Interviewer: The target is ribosomal RNA small subunit methyltransferase G, with the sequence MGEFERLRFLLEQKGISLSPDKWARLEAYKSLLLLWGNRFALVSRRDLREGLEKHFADSLLISPYIAGQHVLDLGSGAGFPGIPLAIVLDDKRFTLIESRKKKCAFLREVRRELGLENIEVVNARWEDLEYEADIALARATGGVEKLLDELPHLLKKGGYLLLYSADKRLDLRPERIETIENPYRPAPFYLLFIRRD

The starting nanobody, numbered sequentially along its chain, is QVQLQESGGGLVQAGGSLRLSCAASGTGYIMLAPGWYRQAPGKEREFVAAIFRSGFADYADSVKGRFTISRDNAKNTVYLQMNSLKPEDTAVYYCAVIMLNLVELRAGLYWGQGTQVTVSS

In silico complex, binder last:
């Protein structure tokens, strides 16, 4: 357990308690990334030096805010936050959307290796897709305004984009902002709730 | 406890073949994504091959077409068939496996002790 012992205590302080089988799957996923992730351009050399616990914490700390049944992970990459959340919230469906074929190949193998029946990996740009999901997860990067224009194609009416951001981005008029303290990082991040009307 | 038994290395002439085995023991464990790394003297350890439960396999460019990775799930064993060996394949080969036990609720990454492969010209 080691490094995940600190993460476990962090999560428990926030009221997040995970069963041992979920911890075993999280550790197996971490091992898959450490051993093979670089071959698929998913884990940087910096990640290998610094460890992956920061990415697990970023993912799992938002688990209490995931409402509804169907969650999209837009630009899933290495599978953060989608894979950790799918392991923990095993009663919800996760659609991991990733445009890079090589990354999707790895994510599909993770699904099979860990028996994650509640996930689907889609090799596509999210701009080209139609869904009626409850939640969409994304990071605030360049082009977030374009993402907002696409929410009617991705979410049910009344559904939410949950956006990871370094800033409060009041210009995006979020309905709700949660400050998330991740001790593995030097500063907090914000989770912005943007409703699809 | 998980234990790894590596075998199959040795000295071989260029153009020859060797078959490496790595058998993982441990009641209730399943082997995830096993594979091989190698390390030549004075060099960094490098990826050789990996195989997933689905049968999907990935290889380093330097070994494609010459090496074949396979697995026997019933025996928790991974194999590396090395054909058309070259002197530059000389290295210590390390088995790497992830073992998951959903009854004991444990997972871990395990490395073999290393198997010398020497290819003479």

Designer: Every structure and binding outcome here is computed, not measured.

Interviewer: Tell me whether the F52R variant gains or loses affinity for the target.

Designer: It is predicted to lose a great deal. F52, in the binder's CDR2, rests against target W36, E109 and E113. Arginine makes a salt bridge with E109, but leaves W36 and E113 and brings its charge close to target R112. Binder A33 and Y37 also lose hydrogen bonds. The salt bridge seems a poor exchange for the aromatic packing.

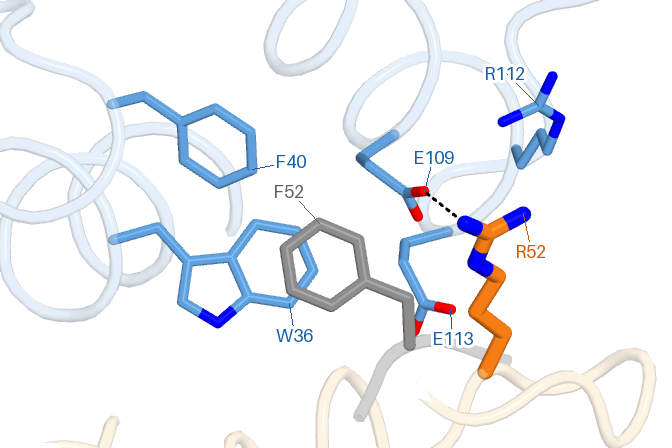
F52R near target W36, E109, R112 and E113, with the old side chain gray, the new one orange and target residues blue. Only one of the repeated predictions is pictured each time, with dashes for its possible hydrogen bonds; the discussion ignores those that don't recur across predictions.

Interviewer: Would the binder bind better or worse after G35D?

Designer: Much worse, the model suggests. G35, in CDR1, only grazes target W36. With aspartate there is no reliable pose to read contacts from, though a charged side chain may be hard to fit beside that tryptophan.

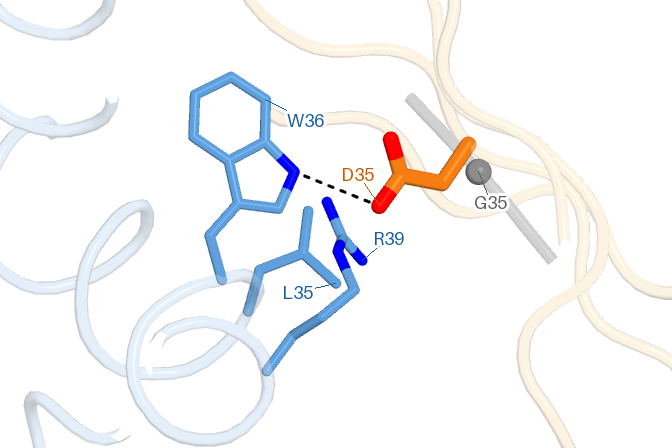
G35D with target L35, W36 and R39.

Interviewer: Summarise the binding consequence of F52Y.

Designer: Reduced binding is predicted. Tyrosine keeps the ring's contacts with target W36, E109 and E113. However, binder A33 loses its hydrogen bond to W36, Y37 loses its bond to the target L35 backbone, and F56 leaves target F40. Accommodating the hydroxyl may shift the neighbours, so the parent sequence keeps phenylalanine.

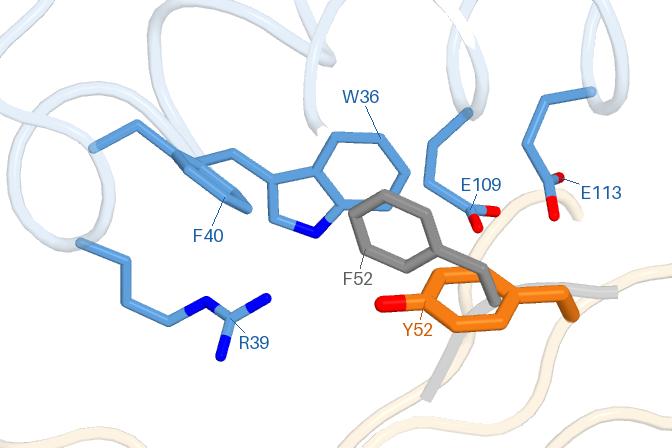
F52Y with target W36, F40, E109 and E113.

Interviewer: Does G108E gain or lose affinity?

Designer: It loses affinity in the prediction. G108, in CDR3, brushes target S31, whereas glutamate only skims target M1. Binder A107 gains a backbone hydrogen bond to target E27, but both it and L100 lose contact with target A24, and L102 leaves target R25. Glycine's flexibility may help the loop lie along this helix.

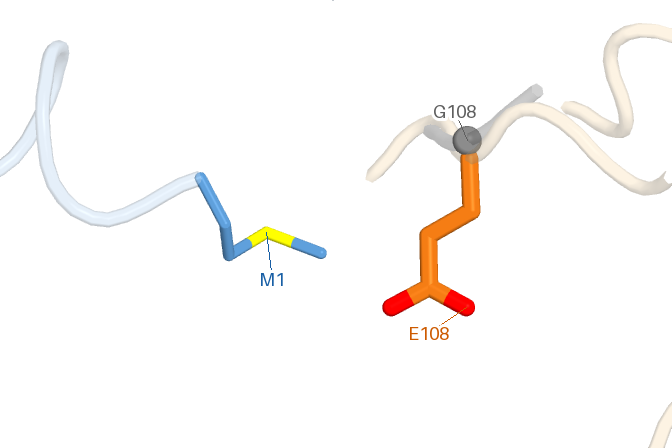
G108E with target M1.

Interviewer: Is binding better or worse after I98V?

Designer: Better, according to the model. I98, in CDR3, lies against target S31, L32 and L35. Valine keeps S31 and L32 and trades L35 for A28 in this pose. It is still branched and hydrophobic but one carbon smaller, which may let the loop settle more comfortably on the helix. I98V enters the parent sequence.

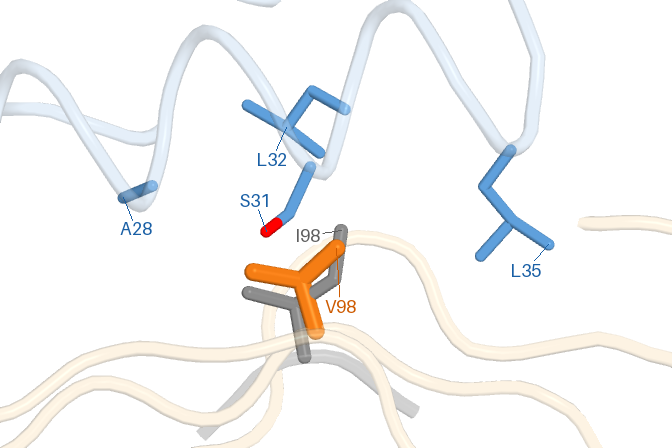
I98V with target A28, S31, L32 and L35.

Interviewer: What is the consequence of adding L109V?

Designer: Predicted binding is essentially unaltered. Binder L109, in CDR3, contacts target L35, and valine touches both L35 and S31. Elsewhere, packing is lost between binder A33 and target W36, V98 and target A28, and L102 and target R25. A smaller aliphatic residue appears tolerable, but leucine stays.

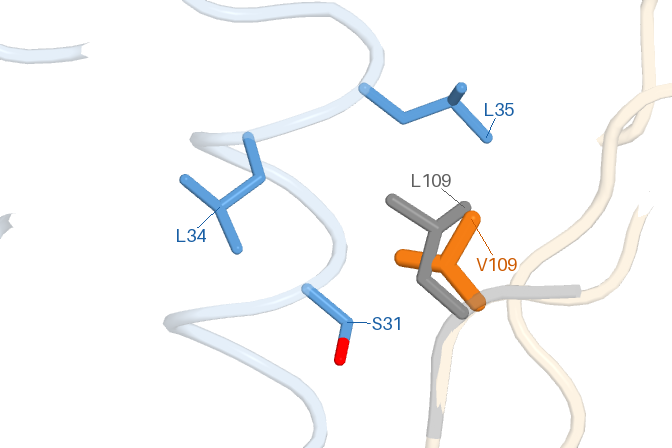
L109V with target S31, L34 and L35.

Interviewer: Tell me whether E104G gains or loses affinity.

Designer: Neither; computed affinity is about the same. This CDR3 position makes no consistent contact with the target as glutamate or glycine, which probably explains why removing the charge matters so little. The parent sequence keeps E104.

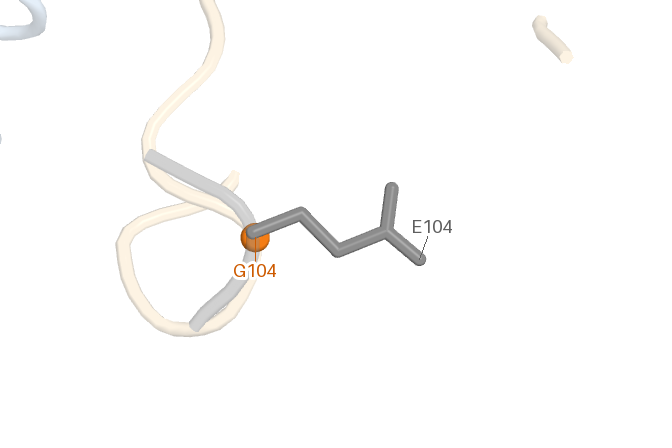
E104G, with no target residue close enough to be drawn.

Interviewer: Would A107L bind better or worse?

Designer: Far worse, going by the prediction. A107, in CDR3, sits against target E27 and A28. Leucine touches the same residues, but binder Y37 stops packing against target L35, V98 leaves A28, and L100 leaves A24. I infer that the larger side chain props the binder away from the helix.

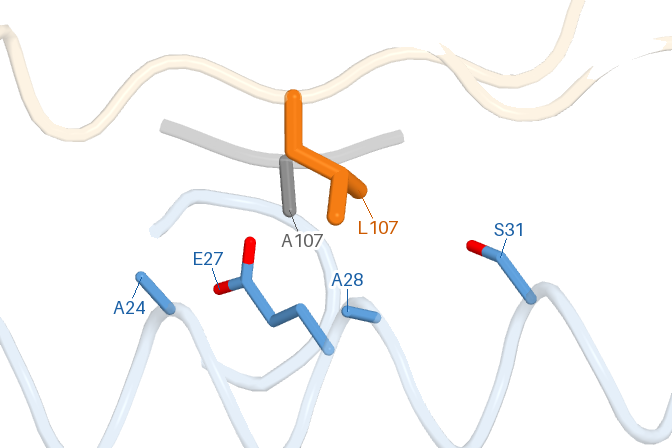
A107L with target A24, E27, A28 and S31.

Interviewer: Summarise the effect of R106M on binding.

Designer: Little change is expected. Arginine and methionine at this CDR3 position both make only glancing contact with target A24. The positive charge seems to contribute little here, and the mutation is not kept.

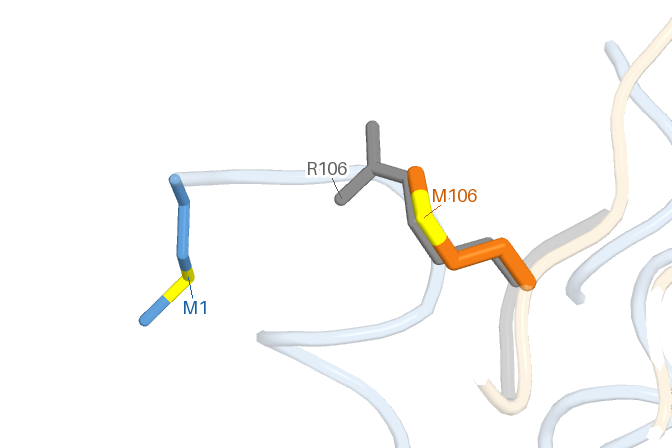
R106M with target M1.

Interviewer: Does the V98H variant gain or lose affinity?

Designer: It loses heavily in the model. Binder V98 fits against target A28, S31 and L32, while histidine yields no trustworthy pose. Given that valine also outperforms isoleucine, a larger, polar ring probably suits this close, mostly nonpolar spot badly.

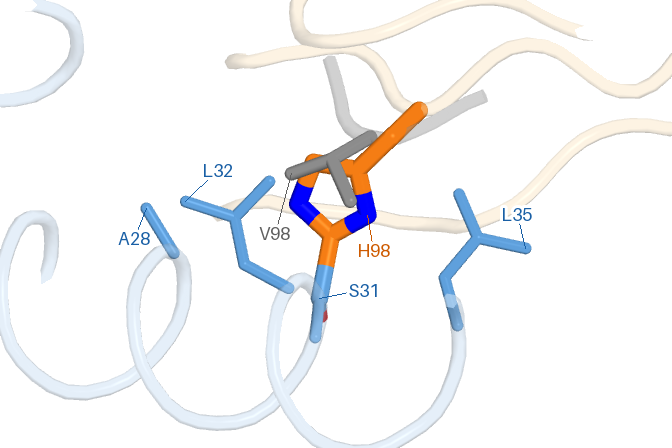
V98H with target A28, S31, L32 and L35.

Interviewer: Would the binder do better or worse with A33S?

Designer: Better binding is predicted. A33, in CDR1, touches target W36 and hydrogen bonds through its backbone to W36 and E113. Serine replaces those contacts with a hydrogen bond from its side chain to W36. Binder A50 gains packing with target L35, F52 with L32, and F56 with W36. In return, F52 leaves target F40, V98 leaves A28, and L102 leaves R25. The small hydroxyl may seat the binder more snugly around the tryptophan. A33S joins I98V in the parent sequence.

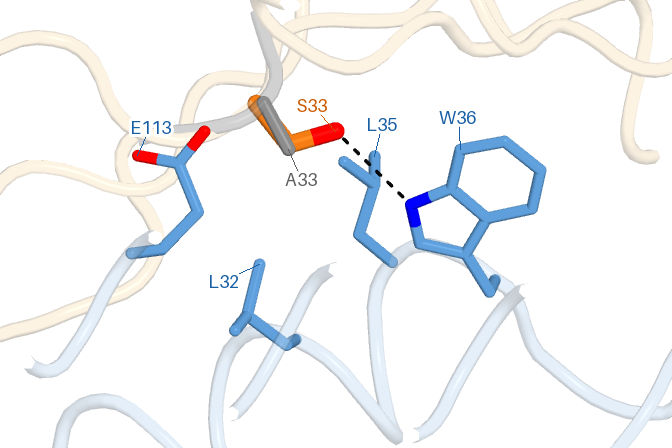
A33S with target L32, L35, W36 and E113.

Interviewer: What does A50R do to binding?

Designer: It sharply reduces predicted binding. A50, in CDR2, nestles against target L35 and W36. Arginine keeps only W36 and places its charge near target R39. Binder S33 and R53 gain hydrogen bonds to target E113, and W111 reaches target L35. But S33 loses its bond to W36, Y37 loses its bond to the L35 backbone, and F52 leaves target L32. Bulk and charge repulsion are both plausible causes.

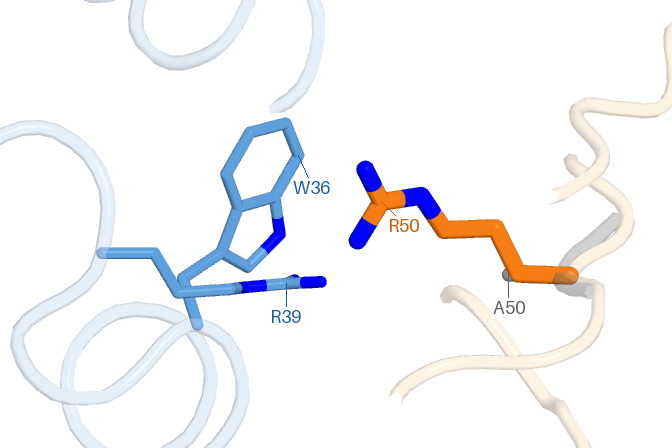
A50R with target W36 and R39, the old binder laid onto the new pose.

Interviewer: Tell me whether L109W gains or loses affinity.

Designer: It is predicted to lose substantially. In the current parent sequence, L109 contacts target S31, L34 and L35, and its backbone hydrogen bonds to S31. Tryptophan retains only L35. Binder S33 gains packing with target W36, but Y37 loses both its packing and its hydrogen bond at L35, and F52 leaves target L32. Since valine is tolerated here, the ring is probably too bulky.

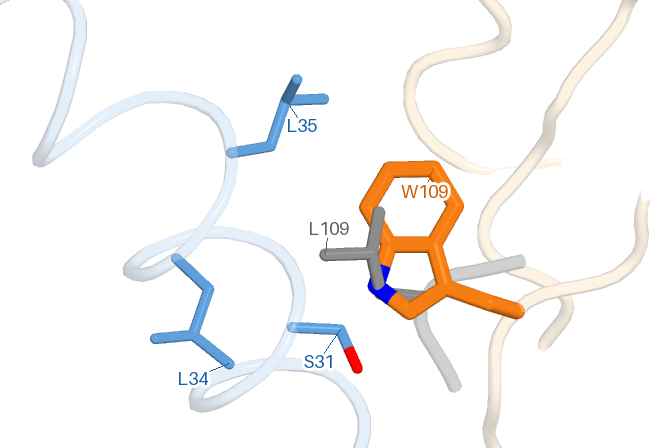
L109W with target S31, L34 and L35.

Interviewer: Would binding be better or worse after S54T?

Designer: Neither, it should be similar in the model. S54, in CDR2, hydrogen bonds to target E109. Threonine preserves that bond and adds packing against E109 and R112. The hydroxyl may be what counts, as the extra methyl brings no clear benefit. Serine stays.

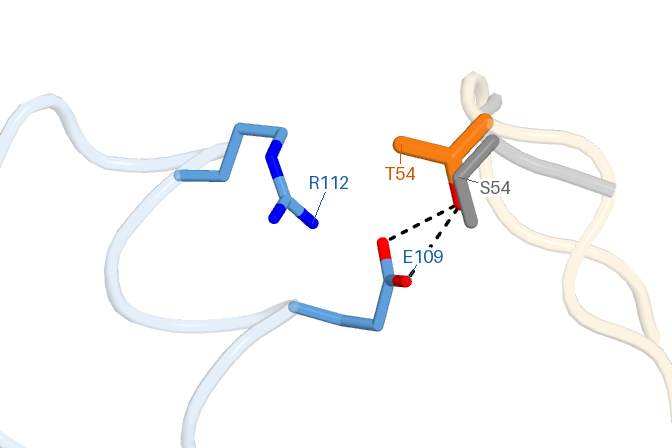
S54T with target E109 and R112.

Interviewer: Summarise the binding consequence of I51L.

Designer: Computed binding is about unchanged. Either side chain at this CDR2 position scarcely reaches target W36, so swapping similar hydrophobic residues probably leaves the interface much as it is. The parent sequence retains isoleucine.

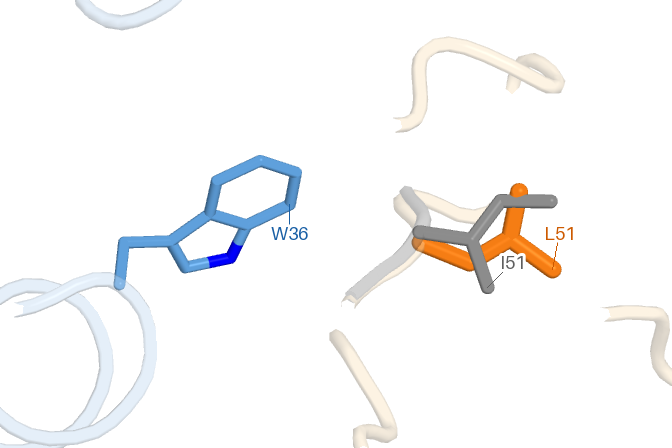
I51L with target W36.

Interviewer: Does L100Y gain or lose affinity?

Designer: Neither, by the prediction. L100, in CDR3, rests on target A24, as does tyrosine. Binder R106 gains a salt bridge and A107 a backbone hydrogen bond, both with target E27, while binder L32 loses contact with target E113. These changes bring no clear net advantage, so the mutation is not carried forward.

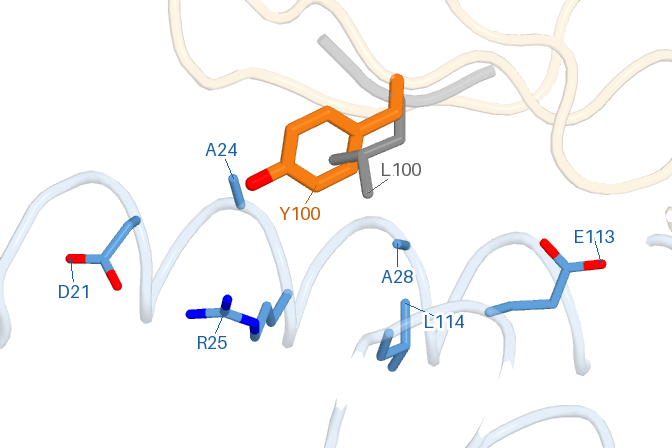
L100Y with target D21, A24, R25, A28, E113 and L114.

Interviewer: Would the binder bind better or worse after L100F?

Designer: Similar binding is expected. Phenylalanine contacts target A24 just as leucine does. Together with the tyrosine design, that suggests this position has room for a ring but gains little from one. Leucine remains.

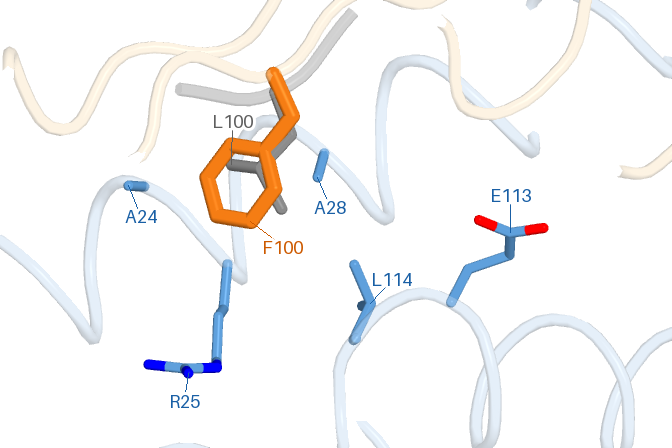
L100F with target A24, R25, A28, E113 and L114.

Interviewer: Which design comes out best overall?

Designer: The A33S/I98V design, which is predicted to bind far better than the starting nanobody and has a confidently modelled interface. Its sequence is QVQLQESGGGLVQAGGSLRLSCAASGTGYIMLSPGWYRQAPGKEREFVAAIFRSGFADYADSVKGRFTISRDNAKNTVYLQMNSLKPEDTAVYYCAVVMLNLVELRAGLYWGQGTQVTVSS

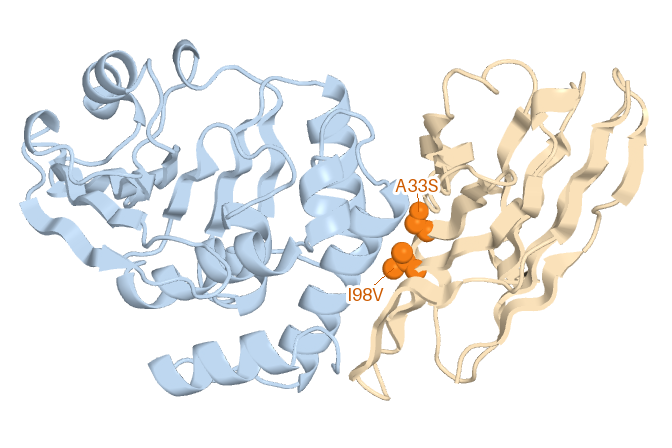
The final complex, with the target pale blue, the binder pale orange and the side chains of A33S/I98V as orange spheres.

Interviewer: What does this target want from a binder?

Designer: The predictions favor a close fit around target L32, L35 and W36 and the neighbouring helix bearing E109 and E113. On the binder, that means a small hydroxyl at S33 to bond with W36, little bulk at G35 and A50, and phenylalanine at 52, where even tyrosine fares worse. Serine or threonine at 54 supplies a hydrogen bond to target E109.

Framework Y37 hydrogen bonds to the backbone of target L34 and L35, F56 covers target W36 and F40, and D58 forms a salt bridge with target R39. Those binder positions are not varied here, so their importance is inferred from contacts alone.

Along the target helix from A24 to L35, the predictions favor compact CDR3 residues: valine at 98, alanine at 107, glycine at 108, and leucine or valine at 109. Binder positions 51, 100, 104 and 106 accept the substitutions tried without clear gain. The models argue against aspartate at 35, glutamate at 108, arginine at 50 or 52 near the target's own arginines, and larger side chains at 98, 107 or 109, where added bulk appears to disturb the fit.